Side-chain preferences of a minibinder against a NigD-like protein

The starting design was a 72-residue minibinder that lay against the strands of a NigD-like protein from Bacteroidales, mainly through its third helix and its two terminal loops.

Target sequence: MKTLKSILFIAGVFLTSLTFHSCLDDDGYSLDKFWIEPATVVPINDNSFYLRTDDGSTLWPAAPIYIHYEAKERQRAWVNYTILGDSIGNYSHSIKINGISDILTKDIAKNLGDENDSVYGTDPVSIKNPKQDIWISDNFLNILFRMNYGGSKKHFVNVIQPDEKNPYLLEFRHNAYFDPAVTSTEGLVCFRMESLPDTNGKTVTLTLRVKTFEGEKEYTLEYNSDKQESSDNSKSINMTGDMDNLE

Starting binder sequence: RFRFRFIELDPETKKLFKKALSLAFDDDEGDNAEISELMSKLKKRSDDNEDARILLRFLRRIFFDRVGLDDD

Modelled complex:
């Protein structure tokens, strides 16, 4: 009796999740409604993971039951998802993953001294909205940048620490490999900041130096190595809020 | 957070966007020439729809990270 009821309950749960493909309305949730944003991939075990968004929300991937994605520690990803329900356990939302694609996620590159220019390049980029397009979350430095792109070669982007005496001074480097400029494009790159000194619960000033088309610029951010969420709501506005219909 | 609808697009444009979304989120796929042609078609078809333009901007970012940046 209990075993049969348990089997029917488990099968009923699977059938419910498999039959939740109604092509019409939602009760605040829709399979036609989706979100796209960057998230941190958080592996749990060999075959399961969850996602943390930069506003501090945690997303449980309840569907599809099987996804072809290798979750890795310290990885950022674009996630396209649909909210399926209210919070579940310790998670903010239960979601259906419509797609997940890794964002280029790198360590801060080794300072090569006199070789920095030849290896990492000196080609310019631009930062359209620095307060929104440069942000820190989960000890990642996230940079949305614009550049010229011809398509003859892949471009090389890095962050270095050019001054051993100031480890919180960072420099963004771009090597275009002489790719002729044909069009303007945007890219998002994320840098693991574990090579920087631990801030030990304090907030310090991080400086990012960038060679731009208008000369060299320095951007400042507040940095706390222990903080998971972004320091403000500007990232949500940059990735989701500017596209939200709620204005 | 961005909400997308396909109701206000002609059937061919919806088909192209569904293909683009599939290519963007499938690390196993994507001939660069196919992606470039698809993005060009979508640009032409998106001029009069703000949601389509926004989705296309995200697709460009996702594709560029894959095809334009060296993972060295």
């Amino acid at each position: 009796m209990k075993t049969l009821k348990s089997i029917l309950f488990i099968a009923g749960v699977f059938l419910t999740s498999l039959t939740f493909h109604s092509c019409l309305d939602d009760d605040g949730y829709s399979l036609d409604k989706f979100w796209i944003e960057p998230a941190t991939v958080v592996p749990i075990n060999d075959n399961s993971f969850y996602l943390r968004t930069d506003d501090g929300s945690t997303l449980w991937p309840a569907a599809p039951i099987y996804i072809h994605y290798e979750a890795k520690e310290r990885q950022r990803a674009w996630v396209n998802y649909t909210i399926l329900g209210d919070s579940i356990g310790n998670y903010s939302h239960s979601i259906k993953i419509n797609g997940i694609s890794d964002i280029l996620t790198k360590d801060i590159a080794k300072n090569l001294g006199d070789e920095n220019d030849s290896v990492y390049g000196t080609d310019p980029v631009s930062i359209k909205n620095p307060k929104q397009d440069i942000w820190i979350s989960d000890n990642f430095l996230n940079i949305l940048f614009r550049m010229n792109y011809g398509g003859s070669k892949k471009h090389f982007v890095n962050v270095i620490q050019p001054d051993e005496k100031n480890p919180y001074l960072l420099e963004f480097r771009h090597n275009a490999y002489f790719d002729p400029a044909v069009t303007s494009t945007e890219g998002l790159v994320c840098f693991r900041m574990e090579s920087l000194p631990d801030t030990n619960g304090k907030t310090v000033t991080l400086t990012l130096r960038v060679k731009t088309f208008e000369g060299e610029k320095e951007y400042t951010l507040e940095y706390n190595s222990d903080k998971q969420e972004s320091s403000d709501n500007s990232k949500s506005i940059n990735m989701t809020g500017d596209m939200d219909n709620l204005e | 957070r961005f909400r997308f609808r396909f109701i206000e697009l002609d059937p061919e444009t919806k088909k192209l966007f569904k293909k683009a979304l599939s290519l963007a989120f499938d690390d196993d796929e994507g001939d660069n020439a196919e992606i470039s042609e698809l993005m060009s078609k979508l640009k032409k078809r998106s001029d009069d729809n703000e949601d389509a333009r926004i989705l296309l901007r995200f697709l460009r970012r996702i594709f560029f990270d894959r095809v334009g940046l060296d993972d060295d």

All structures and binding outcomes described here were computed, and none was measured. In the starting model, binder Phe25, Phe58 and Ile62 gathered around target Trp78, while binder Phe4 rested on target Phe34 and Ile36. Binder Arg57 and Arg61 formed salt bridges with target Glu186, and binder Gly68 and Asp70 made backbone hydrogen bonds with target His155. Each variant was built on the running best and compared with it.

When Phe4His + Asp65Ile was applied, binding was predicted to weaken. His4 only grazed target Phe34 and Trp35, where phenylalanine had packed on Phe34 and Ile36. Ile65 met target Ile103 but lost the aspartate's hydrogen bond to the Leu188 backbone, and the binder shifted. Either loss could have outweighed the new salt bridges from binder Arg3 to target Glu37 and Asp55.

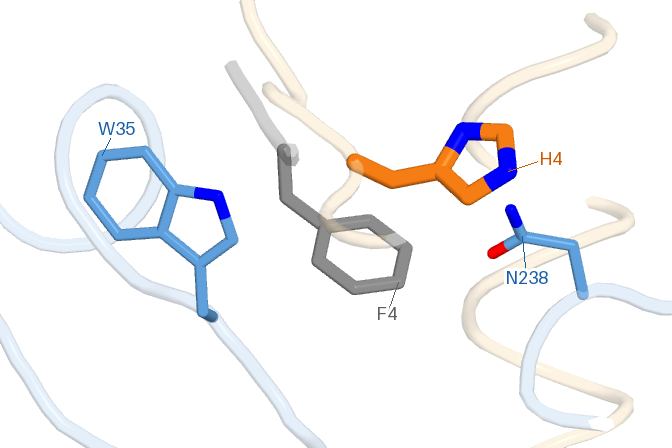
Phe4His near target Trp35 and Asn238, with the old binder laid onto the new pose, the old side chain gray, the new one orange and target residues blue. Throughout, dashed lines are the polar contacts of just the one model drawn; some don't hold up in repeat predictions, and the text doesn't count them.

For Phe4Gln + Phe64Ser + Asp72Ser, the computed consequence was poorer binding. Gln4 found no steady partner, and Ser64 gave up the ring's contacts with target Met147, Tyr149 and Thr185. In the shifted pose, Ser64 hydrogen bonded to the target Leu188 backbone and the Ser72 backbone to target Lys106, but these bonds apparently could not replace the lost aromatic packing.

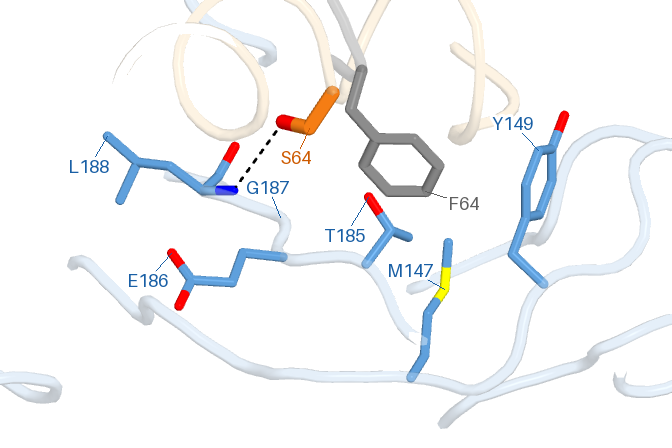
Phe64Ser beside target Met147, Tyr149, Gly187 and Leu188.

Phe64Trp weakened predicted binding. The tryptophan retained target Tyr149 and Thr185 and hydrogen bonded to the latter, but no longer packed against Met147, Glu186 or Gly187. Since this mutation came alone, it suggested that the larger indole fitted the site less well than a phenyl ring.

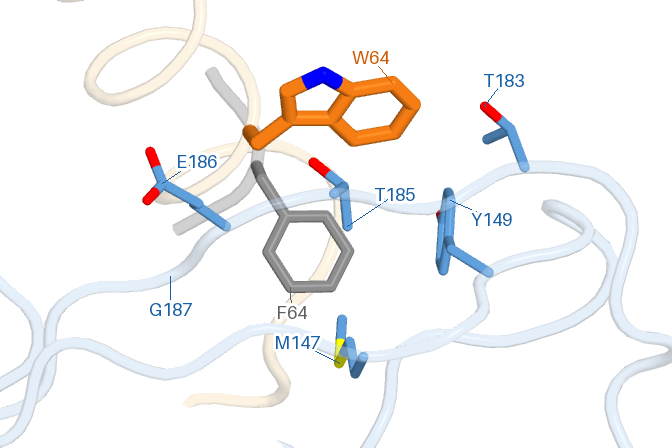
Phe64Trp among target Met147, Tyr149, Thr185 and Glu186.

When introduced into the binder, Asp65Glu improved modelled binding and was carried forward. Glutamate kept the hydrogen bond to the target Leu188 backbone, added one to Trp78 and packed against Gly187 as the pose adjusted. Its extra methylene probably let the same carboxylate chemistry reach both partners.

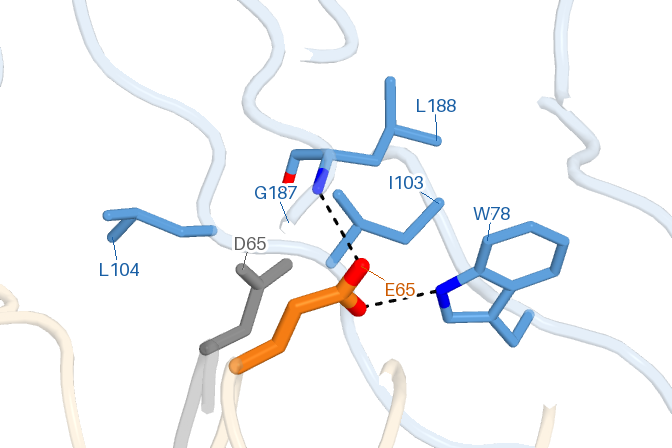
Asp65Glu with target Trp78, Gly187 and Leu188.

Introduced into the running best, Arg5Gln + Ile7Leu gave about the same expected affinity and was not kept. Gln5 settled against target Lys33, whereas arginine had only brushed Leu31 and Asp32. Binder position 7 exchanged a marginal contact with target Leu31 for one with Asp27, so neither original residue seemed to have had much to lose.

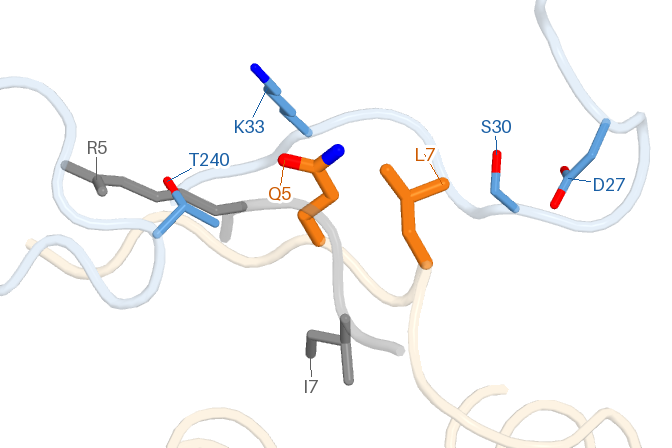
Arg5Gln + Ile7Leu near target Asp27 and Lys33, with the old binder laid onto the new pose.

When Arg66Met + Val67Tyr was applied, predicted binding fell sharply. Both original residues had lain at the edge of the interface near target Lys154, with Val67 also close to target Tyr149. The variant could not be placed reliably on the target, so contacts offered no explanation, and lost charge could not be separated from added bulk.

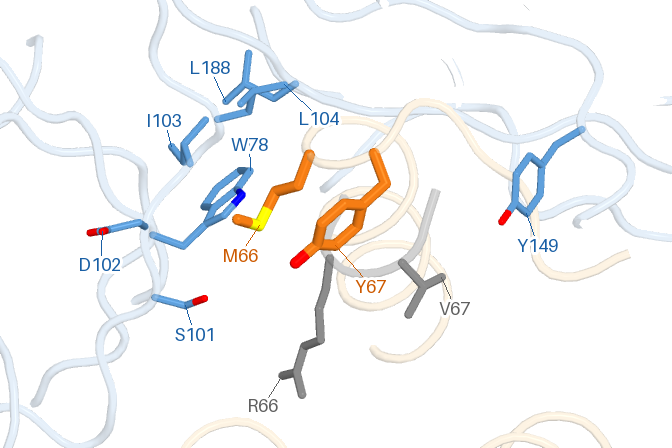
Arg66Met + Val67Tyr laid onto the earlier pose, near target Trp78, Ile103 and Tyr149.

With Arg3Phe + Arg61Ile, computed binding improved, and both mutations were retained. Phe3 added target Lys33 to the existing Trp35 contact. Ile61 surrendered the salt bridge to target Glu186 and a hydrogen bond to the Met239 backbone, packing against both residues and Trp78 in a shifted pose. Nonpolar contact plausibly repaid these losses, although neither mutation was tested alone.

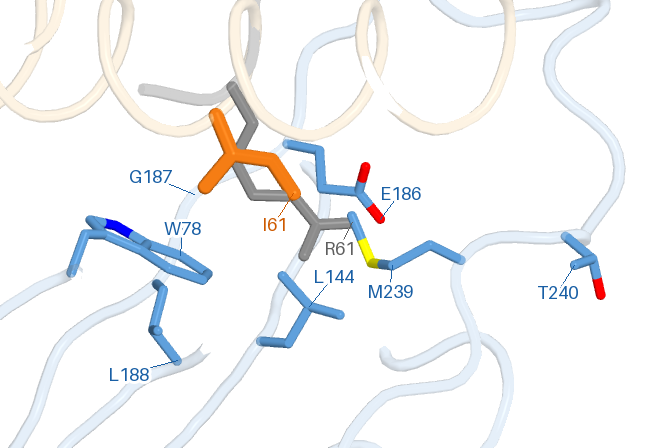
Arg61Ile among target Trp78, Leu144, Glu186 and Met239.

Asp72Asn had little effect on predicted binding and was set aside. The binder's terminal residue, formerly in faint contact with target Lys106 and Phe156, now made a backbone hydrogen bond to Lys106. Such a bond may be worth little at a chain end, where water competes readily.

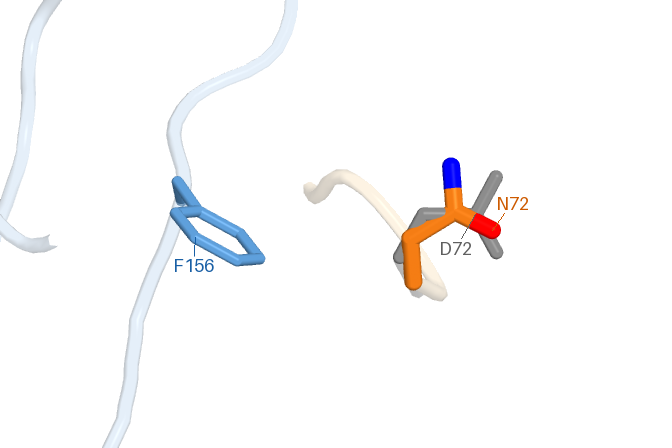
Asp72Asn beside target Phe156.

When introduced together, Phe64Glu + Leu69Trp + Asp72Ile severely impaired modelled binding. Glu64 scarcely reached target Tyr149 and Thr185, and the pose moved. Trp69 kept the leucine's contacts with target Leu104, Phe145 and Met147 and extended to Glu186 and Gly187, while binder Ile72 stayed peripheral. Replacing a well-packed ring with a carboxylate near target Glu186 was a likely cost, though the bulky tryptophan may have contributed.

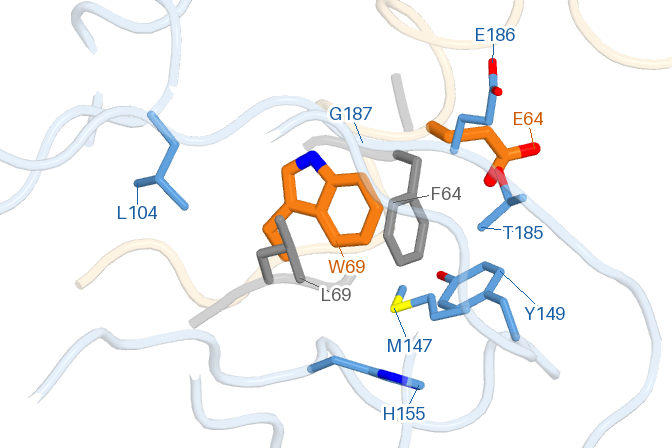
Phe64Glu and Leu69Trp with target Leu104, Met147, Tyr149 and Glu186.

In the case of Phe64Leu + Glu65Gln, predicted binding held, and the running best stood. Leu64 preserved contact with target Met147, Tyr149 and Thr185, suggesting that an aliphatic side chain could serve there. Gln65 traded hydrogen bonds to target Trp78 and Leu188 for bonds to the Asp102 and Leu104 backbone. Opposing effects of the two mutations could not be excluded.

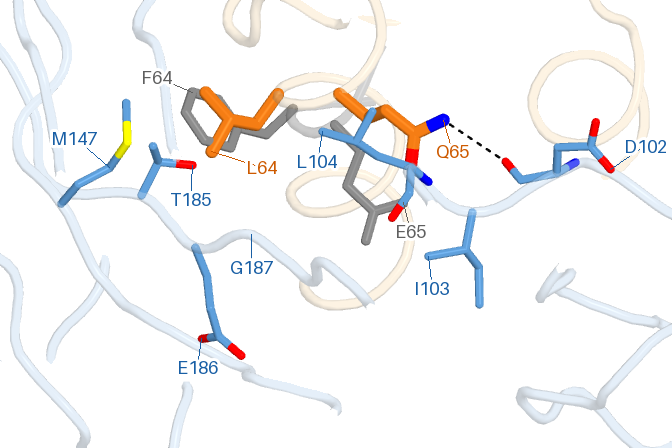
Phe64Leu + Glu65Gln with target Asp102, Leu104, Met147 and Thr185.

Phe2Leu + Asp26Glu + Asp72Ala gave an essentially conserved computed affinity and was not adopted. Leu2 maintained the backbone hydrogen bond with target Ile36 while its packing moved from Ile237 to Ile36 and Met239. Binder position 26 still lacked a steady partner. The Ala72 backbone bonded to target Lys106, again without evident benefit.

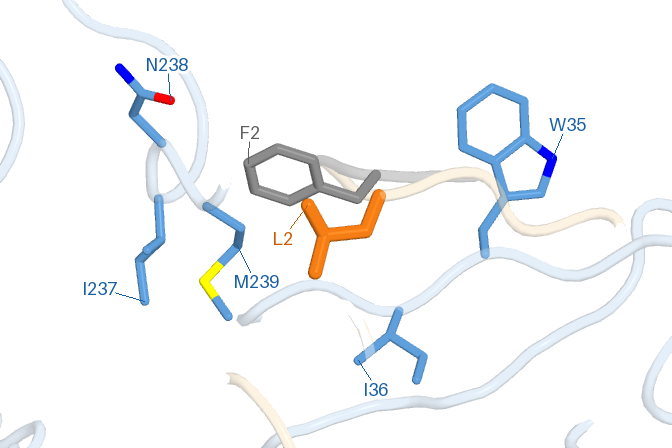
Phe2Leu near target Ile36, Ile237 and Met239.

When Leu55Ile + Phe58Ile + Asp70Val was applied, binding was predicted to strengthen, and this variant became the running best. Ile55 still touched target Phe34, and Ile58 kept target Ile36, Trp78 and Met239, so those contacts did not require a ring. Val70 preserved the backbone bond with target His155 and widened its packing from Phe156 to Lys154 and His155. Valine favors extended backbones and may have suited this pairing, but its share was not isolated. Binder Ala24 and Glu65 also gained hydrogen bonds to target Ser101 and Leu104, respectively.

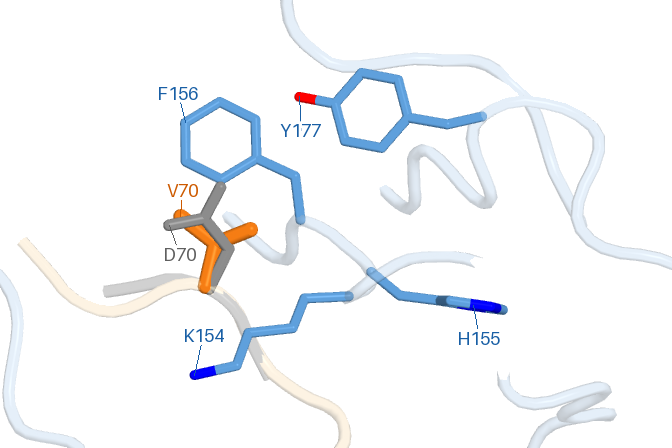
Asp70Val against target Lys154, His155 and Phe156.

For Phe2Gln + Phe6Leu, the modelled result was better binding, and both were carried forward. Gln2 lost the backbone bond with target Ile36 and the packing along Ile237 to Met239. Leu6, however, kept target Phe34 and added packing and a backbone bond with Leu31. Binder Phe4 gained a backbone bond with target Lys33, and binder Arg5 a salt bridge with target Asp32. The benefit probably came from this strand-like pairing of the loop as a whole.

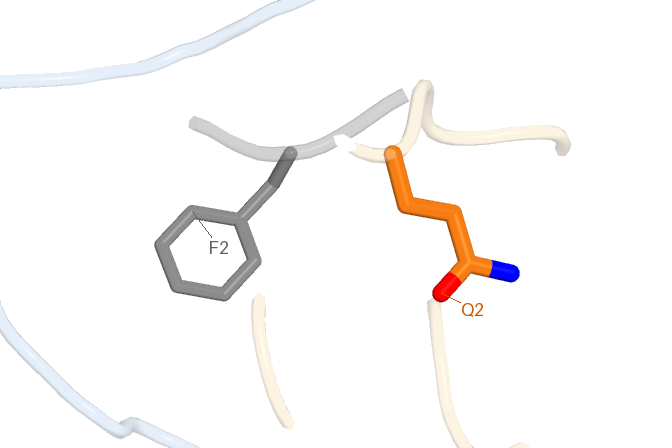
Phe2Gln, with the old binder laid onto the new pose and no target residue close enough to be drawn.

Ala24Trp + Leu69Phe weakened predicted binding. Trp24 replaced a backbone hydrogen bond to target Ser101 with packing on Ile36, Trp78, Asn80 and Gly99. Phe69 reached beyond target Leu104 and Phe145 to Met147, His155, Val157 and Gly187. Yet binder Phe4 lost its backbone bond with target Lys33, and binder Phe25 left target Ser101, suggesting that the added bulk disturbed existing contacts.

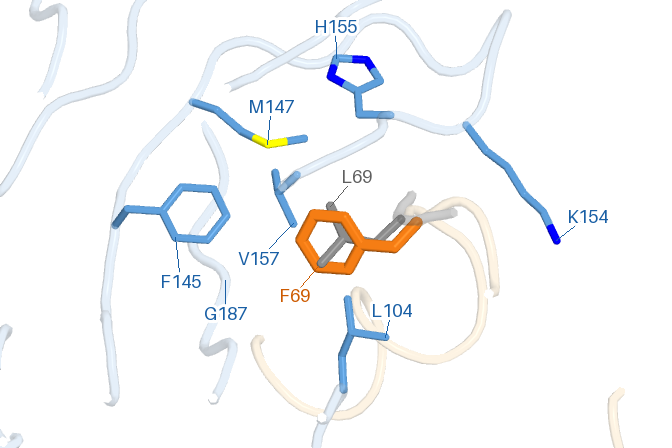
Leu69Phe among target Leu104, Phe145, Met147 and Val157.

When introduced alone, Arg53Glu left expected binding about the same and was not retained. Glutamate only skimmed target Met243, against which arginine had packed, while binder Glu50 picked up target Thr240. Tolerance of a charge reversal implied that position 53 contributed little.

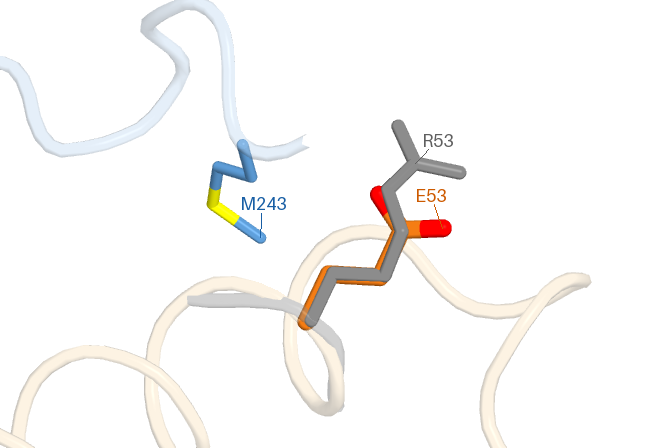
Arg53Glu beside target Met243.

Introduced into the running best, Arg1Gly + Phe3Gln + Val70Pro lowered the computed affinity. Gly1 made a backbone bond to target Ser234 but forfeited salt bridges with Glu37 and Asp55 and hydrogen bonds to Thr53 and Tyr81. Gln3 left target Lys33 and Trp35 for Asn238. Pro70 kept the valine's packing but lost the backbone bond with target His155, consistent with proline having no amide hydrogen. Any of these losses could have mattered.

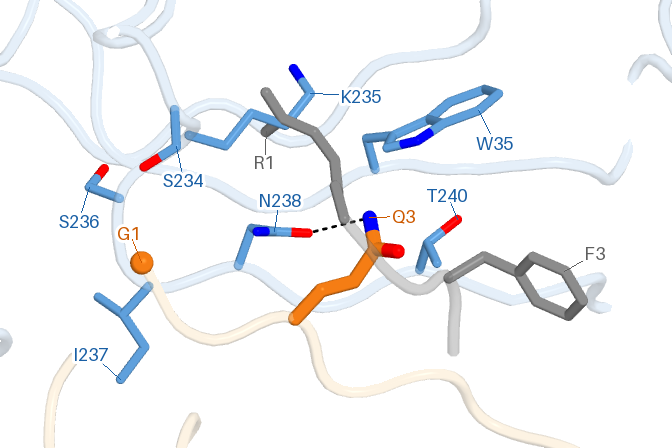
Arg1Gly and Phe3Gln near target Trp35, Ser234 and Asn238, with the old binder laid onto the new pose.

When Phe25Asn was applied, the hold on the target was predicted to loosen. The ring had covered target Ile36, Trp78, Asn80 and Gly99 to Ser101, whereas asparagine reached only Ser101, with a hydrogen bond. The binder shifted, and its Phe4 lost the backbone bonds with target Lys33 and Phe34. Phe25 thus appeared to help position the N-terminal loop as well as cover its own patch.

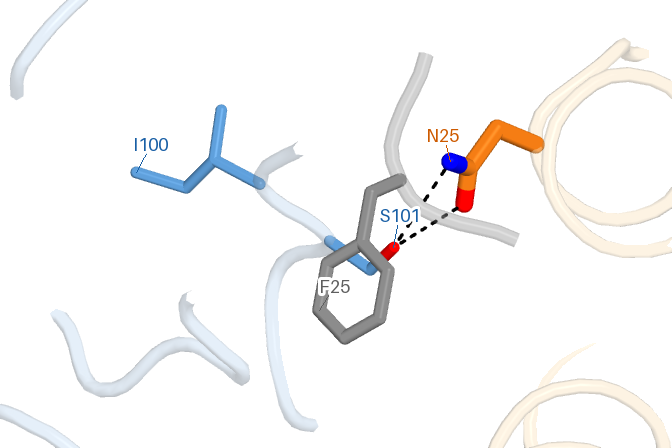
Phe25Asn near target Ile100 and Ser101, with the old binder laid onto the new pose.

With Glu50Phe, modelled binding held steady, and the mutation was not kept. The ring turned a glancing contact with target Thr240 into packing, but binder Arg57 and Ile61 lost packing on target Glu186 and Gly187, respectively. The gains and losses may have cancelled.

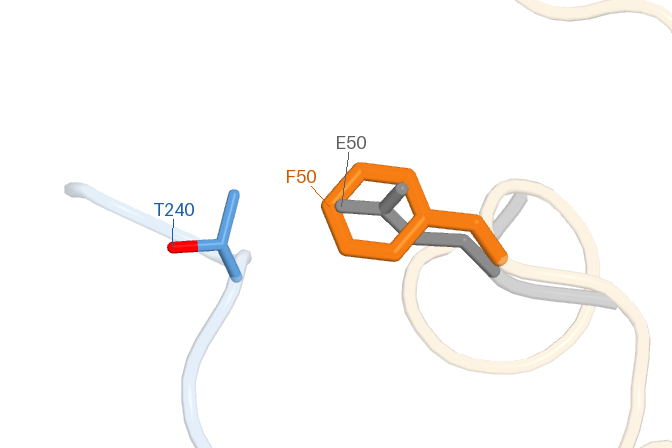
Glu50Phe beside target Thr240.

The best design overall therefore carried Phe2Gln + Arg3Phe + Phe6Leu + Leu55Ile + Phe58Ile + Arg61Ile + Asp65Glu + Asp70Val. It was predicted to bind far better than the starting design, with a confidently modelled interface.

Final binder sequence: RQFFRLIELDPETKKLFKKALSLAFDDDEGDNAEISELMSKLKKRSDDNEDARIILRILRIIFFERVGLVDD

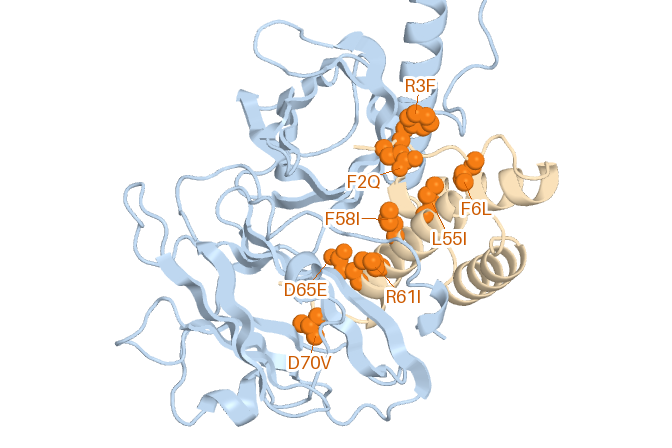
The whole final complex, with the target pale blue, the binder pale orange and side chains that differ from the start shown as orange spheres.

Taken together, the predictions favored a nonpolar center around target Ile36 and Trp78, supplied by binder Phe25 and isoleucines at 55, 58 and 62, with binder Ile61 alongside on target Glu186 to Leu188. Binder position 64 was best served by phenylalanine, or possibly leucine, against target Met147, Tyr149 and Thr185. At binder position 65, glutamate was preferred to aspartate, the only gain traced to a single mutation. On either side, the predictions favored backbone pairing, by binder Phe4, Leu6 and Ile7 along target Leu31 to Phe34 and by binder Gly68 and Val70 with target His155. The favored design also set its Phe3 on target Trp35 and its arginines at 1, 5 and 57 against target carboxylates.

The predictions disfavored asparagine at binder position 25 and tryptophan at 64. Less certainly, because the mutations came in groups, they argued against polar residues at 3, 4 and 64, aromatic bulk at 24 and 69, glycine at 1, isoleucine at 65, proline at 70, and Arg66Met + Val67Tyr. The substitutions tried at binder positions 26, 50, 53 and 72 offered no evident gain. In general, added contacts did not raise predicted affinity when they came at the expense of the packing by Phe25 or the backbone pairing around Phe4.